# A nanobody against a Campylobacter hepaticus thioredoxin family protein

The surface this nanobody covers is mostly helix, with a neighboring strand at one edge. It mixes hydrophobic side chains with lysines and acidic residues, and it belongs to a thioredoxin family protein from Campylobacter hepaticus. Every structure and every verdict on binding here comes from computer prediction, not from measurement.

Target sequence: MVKVLGLGCISCKTLYVKLQKLIEELNLDVKLIYITDLKLIASYNITTMPILIINEKVICYGRIPNDEKLKEFVLNNIKK

Starting nanobody: QVQLAETGGGLVQPGGARTLSCAASESILSFVLMGWYRQAPGKPRELVAEIYLEGEINYGDSLKGRFTISRDNAANTVNLQMNNLAPEDTALYYCNAIQFRDHRVLRYWGQGTQVTVSS

Computed backbone of the complex, before any changes:
Amino acid sequence: MVKVLGLGCISCKTLYVKLQKLIEELNLDVKLIYITDLKLIASYNITTMPILIINEKVICYGRIPNDEKLKEFVLNNIKK
Amino acid sequence: QVQLAETGGGLVQPGGARTLSCAASESILSFVLMGWYRQAPGKPRELVAEIYLEGEINYGDSLKGRFTISRDNAANTVNLQMNNLAPEDTALYYCNAIQFRDHRVLRYWGQGTQVTVSS
């Protein structure tokens, strides 16, 4: 499960779109969701969005990684 | 209902230049990503160029420096400047737009405009 936490900022939308393109291009069997629930976001105690979470682990926040690093993050963390 | 309309196609001599334009039925600032794809007969559709709302640009692997994508906010278009055209650039060129609305990614395609490079 790949989650993007954000409130609709341009960076948040861009991260989500980049992840969807990556999942499609690599034909990955993973679910991508966008979360705007304020209580859930606050529970991570992270004030800078977007927040990227893969399999319940916070991978990065505040910035969109470059395309190569984003690919690395996804491929290394979608394993169970 | 978003509609995309491509213009600027036609017949071009080798080494020539052409600018394609993609007009949208709503503000191009509502799209997270807009771009150009092309498809030659018997070949898969391939990315030519794309531009994110925040300004990041990507080009297709085989196009190395000959093509330039840009956004014209006054005209409400995304444009593809093609230079030094060769017969291998002959294809149907499609505009593509990606919108993030209501927690969903929405994809739109134009009808395409033909670019034909002949000797």
């Amino acid at each position: 499960m790949v989650k993007v936490l954000g409130l609709g900022c341009i960076s948040c939308k861009t991260l989500y779109v980049k992840l969807q393109k990556l999942i499609e291009e690599l034909n990955l069997d993973v679910k991508l969701i966008y979360i705007t629930d304020l209580k859930l976001i606050a529970s991570y105690n992270i004030t800078t969005m977007p927040i990227l979470i893969i399999n319940e682990k916070v991978i990065c926040y505040g910035r969109i990684p470059n395309d190569e690093k984003l690919k690395e993050f996804v491929l290394n963390n979608i394993k169970k | 209902q978003v509609q995309l309309a491509e213009t600027g196609g036609g017949l071009v001599q080798p080494g020539g230049a052409r600018t394609l334009s993609c007009a949208a039925s709503e503000s191009i600032l509502s799209f997270v990503l807009m771009g150009w794809y092309r498809q030659a007969p018997g070949k898969p559709r391939e990315l030519v160029a794309e531009i994110y709302l925040e300004g990041e640009i990507n080009y297709g692997d085989s196009l190395k420096g000959r093509f330039t994508i840009s956004r014209d906010n006054a005209a409400n278009t995304v444009n593809l400047q093609m230079n030094n055209l060769a017969p291998e650039d002959t294809a149907l060129y499609y505009c593509n737009a990606i919108q993030f609305r209501d927690h969903r990614v929405l994809r739109y395609w134009g009808q395409g405009t033909q670019v034909t490079v002949s000797s």

Residues are numbered sequentially along each chain, not by an antibody scheme. Each design is made from, and compared with, the best design so far, initially the starting nanobody.

## CDR1 and CDR2 against the helical face

If we swap in V32M and E54S, is the binder predicted to hold the target any differently? Yes, it loses much of its hold. Before the changes, V32 in CDR1 rests against the target's K13, T14 and V17. E54 in CDR2 lies against target I10 and S11 and hydrogen-bonds to the S11 backbone. The new design has no reliable pose. Methionine may be too long or serine too short, but the two effects cannot be separated.

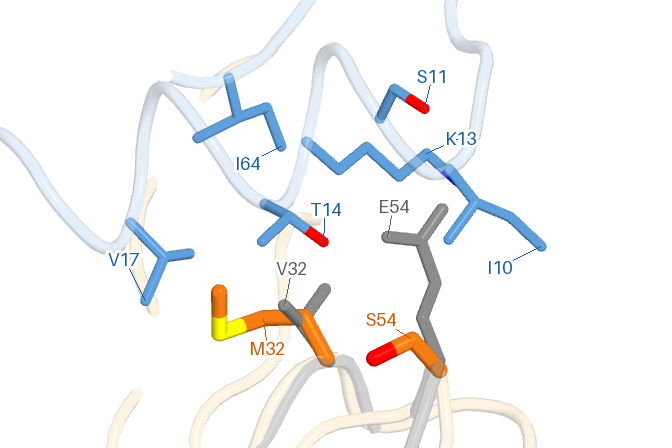
V32M and E54S laid onto the earlier pose near target I10, S11, K13, T14 and V17, with old side chains gray, new ones orange and target residues blue. Only one of the repeated predictions is pictured each time, with dashes for its possible hydrogen bonds; the text counts only contacts that most of the models share.

Is the E54D design expected to be a poorer binder than the best design so far? Yes, it is poorer, and its placement on the target is uncertain. Aspartate keeps the negative charge but is one carbon shorter, so it may fail to reach the target's S11 backbone as glutamate does.

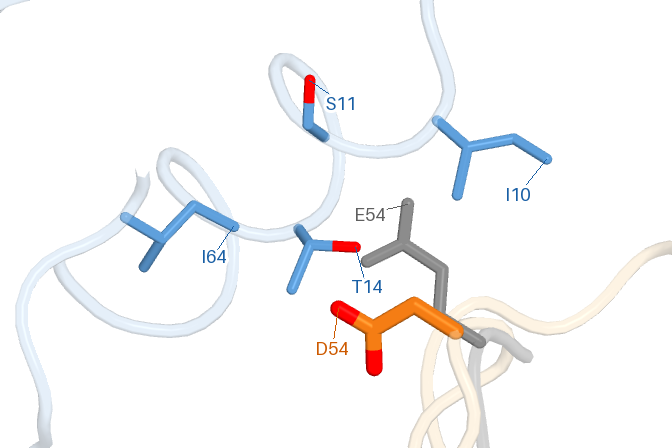
E54D with target I10, S11 and T14.

Does Y52F improve predicted binding? No, binding declines sharply, and no dependable pose emerges. Y52 in CDR2 sits against the target's T14 and K18. Phenylalanine removes only the hydroxyl, which has no evident hydrogen bond to the target, so the contacts do not explain the loss.

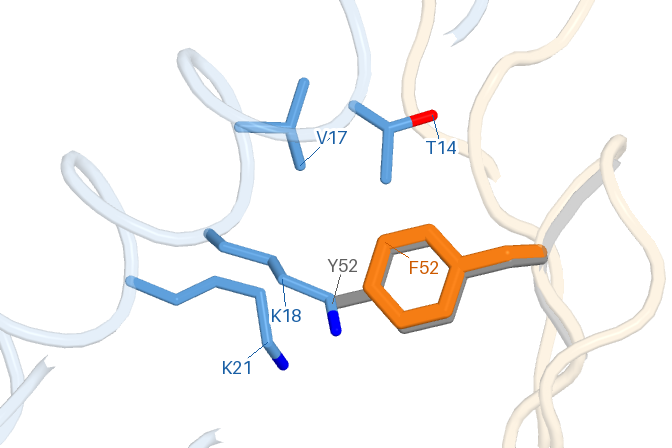
Y52F with target T14, V17, K18 and K21.

## CDR3 and the neighboring CDR1 contact

With V32H and F100E swapped in, does the modelled hold change? Yes, it becomes far weaker, with no clear binding position. V32 lies against the target helix, while F100 in CDR3 meets target K13, Y16 and Y34. The changes put a bulkier polar ring and a charge where two hydrophobic side chains sit, and either could be responsible.

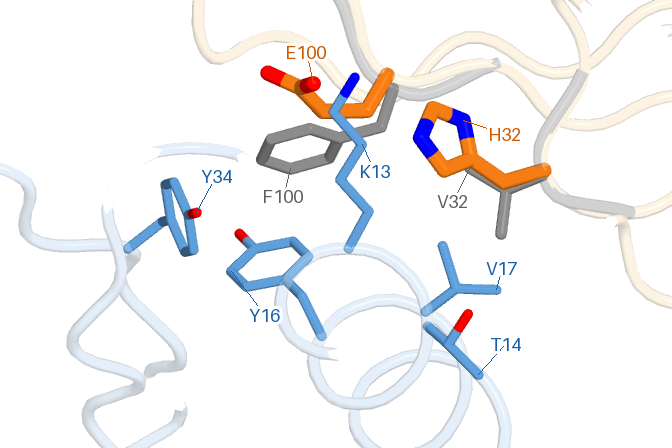
V32H and F100E laid onto the earlier pose near target K13, T14, Y16, V17 and Y34.

Is R107T a poorer binder in the prediction? Yes, much poorer. R107 in CDR3 forms a salt bridge with the target's E24, and with threonine the binder has no convincing pose. A short, neutral side chain cannot replace that charge pair, which probably accounts for the loss.

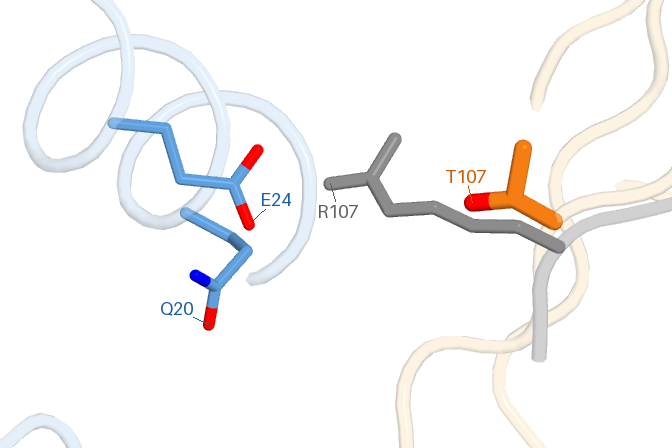
R107T with target Q20 and E24.

Has computed binding improved with F100P? No, it has fallen a long way, and the pose is unreliable. Proline removes the aromatic ring that lies against target K13, Y16 and Y34. It also constrains the backbone, so lost packing, a distorted CDR3 or both may be at work.

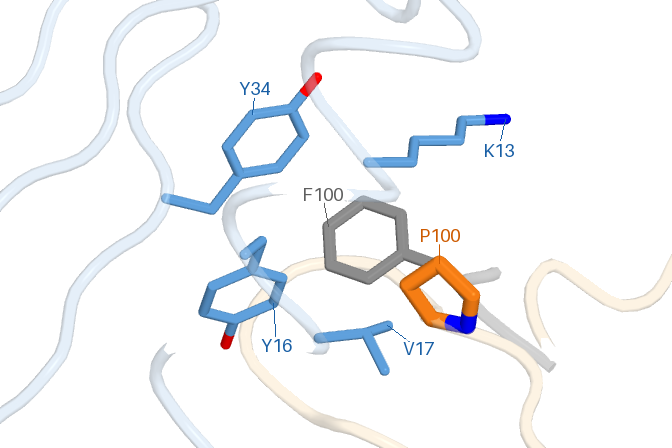
F100P with target K13, Y16 and Y34.

If R107Q goes in, is the binder expected to hold on differently? Yes, far less well, again without a settled pose. Glutamine is longer than threonine and can donate hydrogen bonds, but it is also neutral. This suggests that the target's E24 calls for a positive partner, and that polarity alone is not enough.

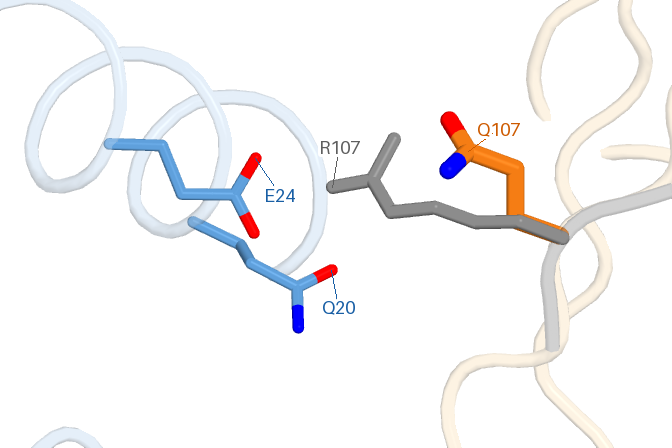
R107Q with target Q20 and E24.

Do V105L and R107T together make a poorer predicted binder? Yes, a far poorer one, which cannot be placed with confidence. V105 in CDR3 touches the target's Y16 and Q20, and leucine adds a little bulk there. R107T already does great harm alone, so we learn only that leucine does not make up for it.

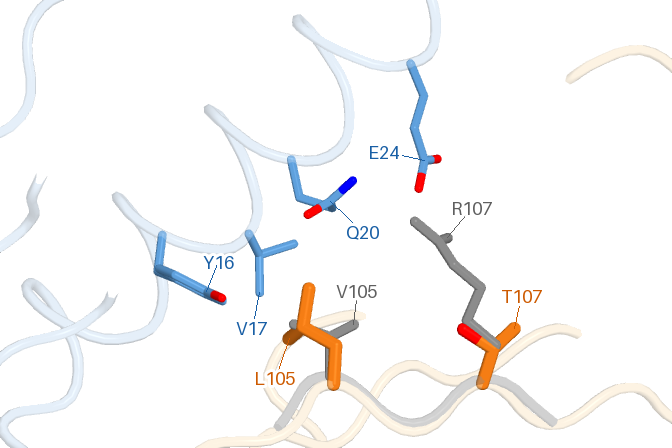
V105L and R107T with target Y16, V17, Q20 and E24.

## The charged patch beside CDR2

Does E56Q improve binding in the model? Yes, it does. E56 in CDR2 forms a salt bridge with the target's K18 but also sits near the target's D67, another negative charge. Q56 hydrogen-bonds to both. Its neutral amide can both accept and donate hydrogen bonds, and relief from repulsion apparently outweighs the lost salt bridge. E56Q is carried forward.

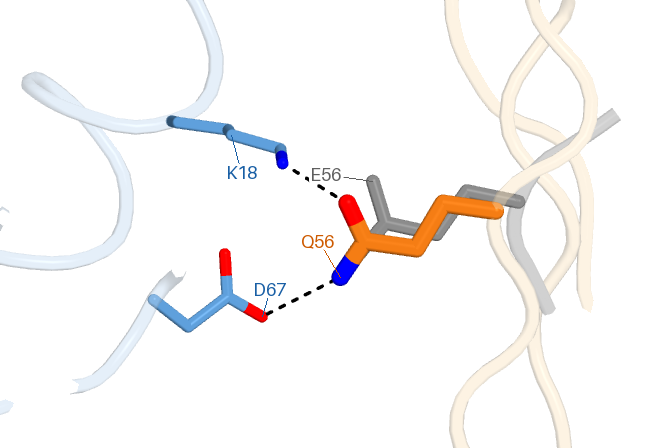
E56Q with target K18 and D67.

If we add N58R, does the predicted hold differ? Yes, it weakens. N58 in CDR2 only grazes the target's D67. R58 makes a salt bridge with target E25, and the binder's framework residue Y37 gains a hydrogen bond to target K21. However, the arginine also comes close to the positive charge of K21, which may offset those gains. The change is set aside.

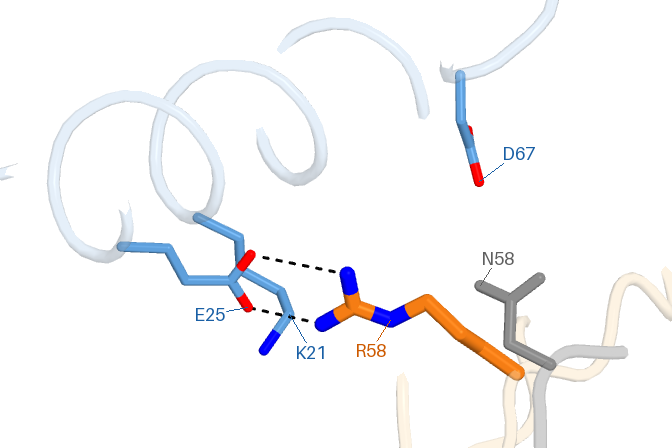
N58R with target K21, E25 and D67.

## Around the target's tyrosines

Is V105F computed to be a poorer binder than the best design so far? No, it is a better one. Where valine touches target Y16 and Q20, phenylalanine lies against K13, Y16, V17 and Y34. The larger ring plausibly fills the space between helix and strand more completely.

The rest of the interface shifts too. The binder's L33 and Y52 gain contact with target V17, and its Y37 hydrogen-bonds to target K21. Meanwhile, binder V32, L53 and F100 lose their packing against target T14, I10 and Y16, respectively. V105F joins E56Q.

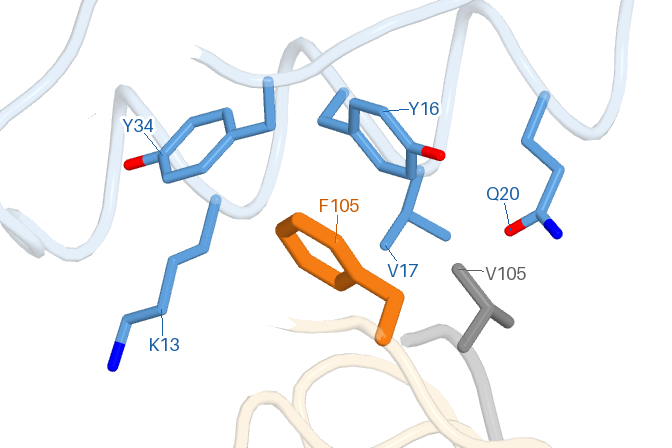
V105F with target K13, Y16, V17, Q20 and Y34.

Has predicted binding improved with N58R and F100Y together? Yes, it has. R58 again trades a faint contact with target D67 for a salt bridge with E25, close to K21. Y100 keeps the contacts that phenylalanine makes with target K13 and Y34, with no evident new hydrogen bond.

It is tempting to credit the tyrosine, since N58R alone is unfavorable in the earlier design. But that design lacks F105, and F100Y is never tried alone, so the gain belongs to the pair. Both changes are kept.

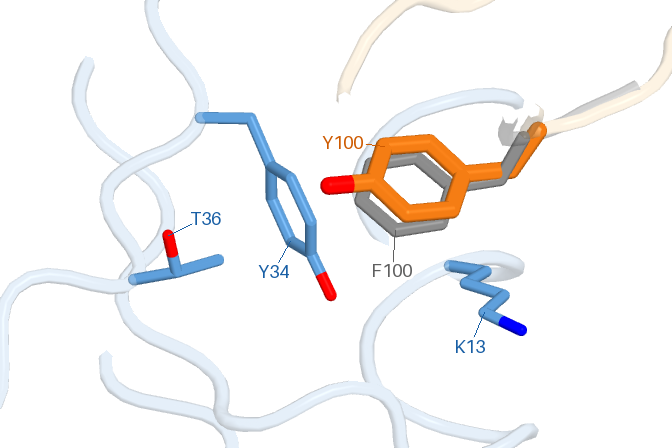
F100Y with target K13, Y34 and T36.

## The rim and center of the helical face

If we swap in L53I, is the binder modelled as holding on any differently? Not really; it is about the same. L53 in CDR2 now only brushes the target's I10, and isoleucine brushes I10 and T14. Exchanging similar hydrophobic side chains probably matters little at such a loose contact. Leucine stays.

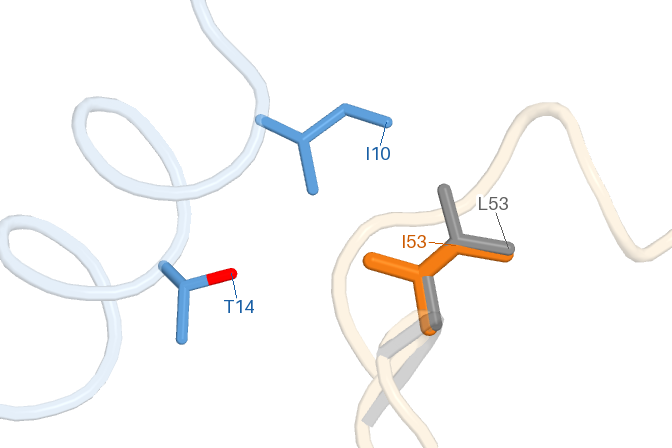
L53I with target I10 and T14.

Is R107Y expected to be a poorer binder? Yes, it is poorer. The salt bridge with the target's E24 disappears, and tyrosine makes only glancing contact with target Y16 and Q20. As with threonine and glutamine, the missing positive charge is the likely cause.

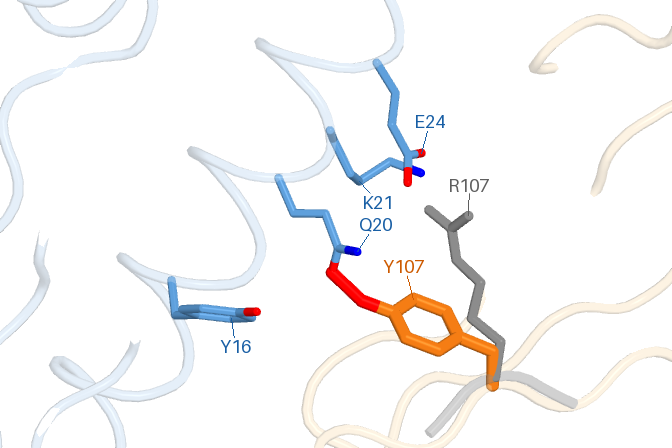
R107Y with target Y16, Q20 and E24.

Does F105V improve computed binding? No, binding declines steeply and the pose becomes uncertain. Valine gives up the ring that spans target K13, Y16, V17 and Y34. Earlier designs do have a pose with valine here, so the version carrying R58 and Y100 may depend more heavily on that ring.

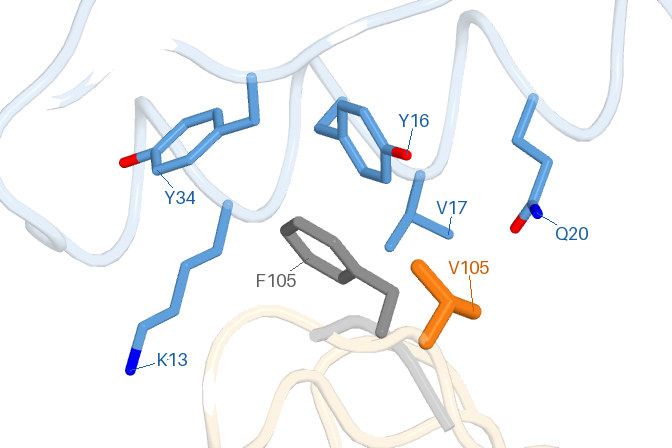
F105V with target K13, Y16, V17 and Y34.

With Y52L swapped in, does the predicted hold change? Yes, it loosens. Leucine keeps tyrosine's contacts with target T14 and K18 but loses V17. The binder's E50 is no longer close to the like charge of target E25, yet that does not compensate. Less packing may explain this result, though it cannot readily explain the earlier loss with phenylalanine.

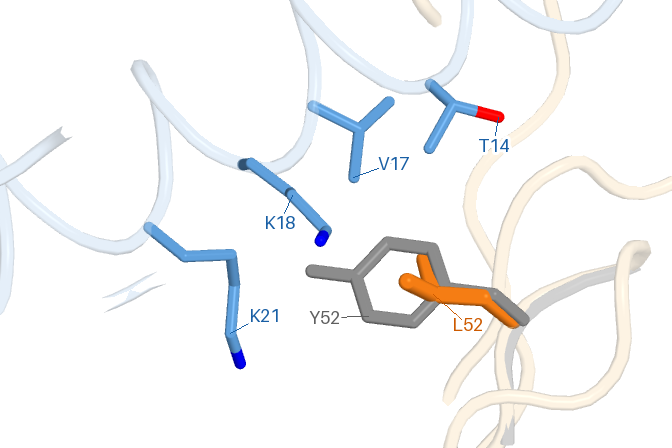
Y52L with target T14, V17, K18 and K21.

## The interface as a whole

The best design overall carries E56Q, N58R, F100Y and V105F. It is predicted to bind far better than the starting nanobody, with a confidently modelled interface.

Final nanobody: QVQLAETGGGLVQPGGARTLSCAASESILSFVLMGWYRQAPGKPRELVAEIYLEGQIRYGDSLKGRFTISRDNAANTVNLQMNNLAPEDTALYYCNAIQYRDHRFLRYWGQGTQVTVSS

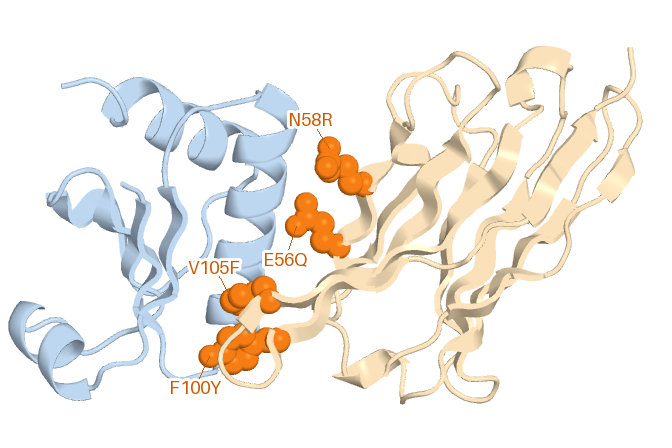
The whole final complex, with the target pale blue, the binder pale orange and the side chains that differ from the start as orange spheres.

What does this target want from a binder? The predictions favor a hydrophobic center, with binder V32, L33, Y52, I98 and F105 gathered around target V17. They favor aromatic rings at binder positions 100 and 105 against target K13 and Y34, and tyrosine over phenylalanine or leucine at 52.

Around that center, they favor arginine at binder position 107 for target E24, and neutral glutamine at 56 between target K18 and D67. Glutamate is preferred to aspartate at 54, where it ends up hydrogen-bonded to target T14. Binder E50 and Y37 both engage target K21, though neither is varied. R58 reaches target E25 but is supported only alongside Y100 and F105, while position 53 accepts leucine or isoleucine.

The predictions argue against removing the charge at 107, putting proline at 100, shrinking the ring at 105 to valine, or placing an acid at 56 beside the target's D67.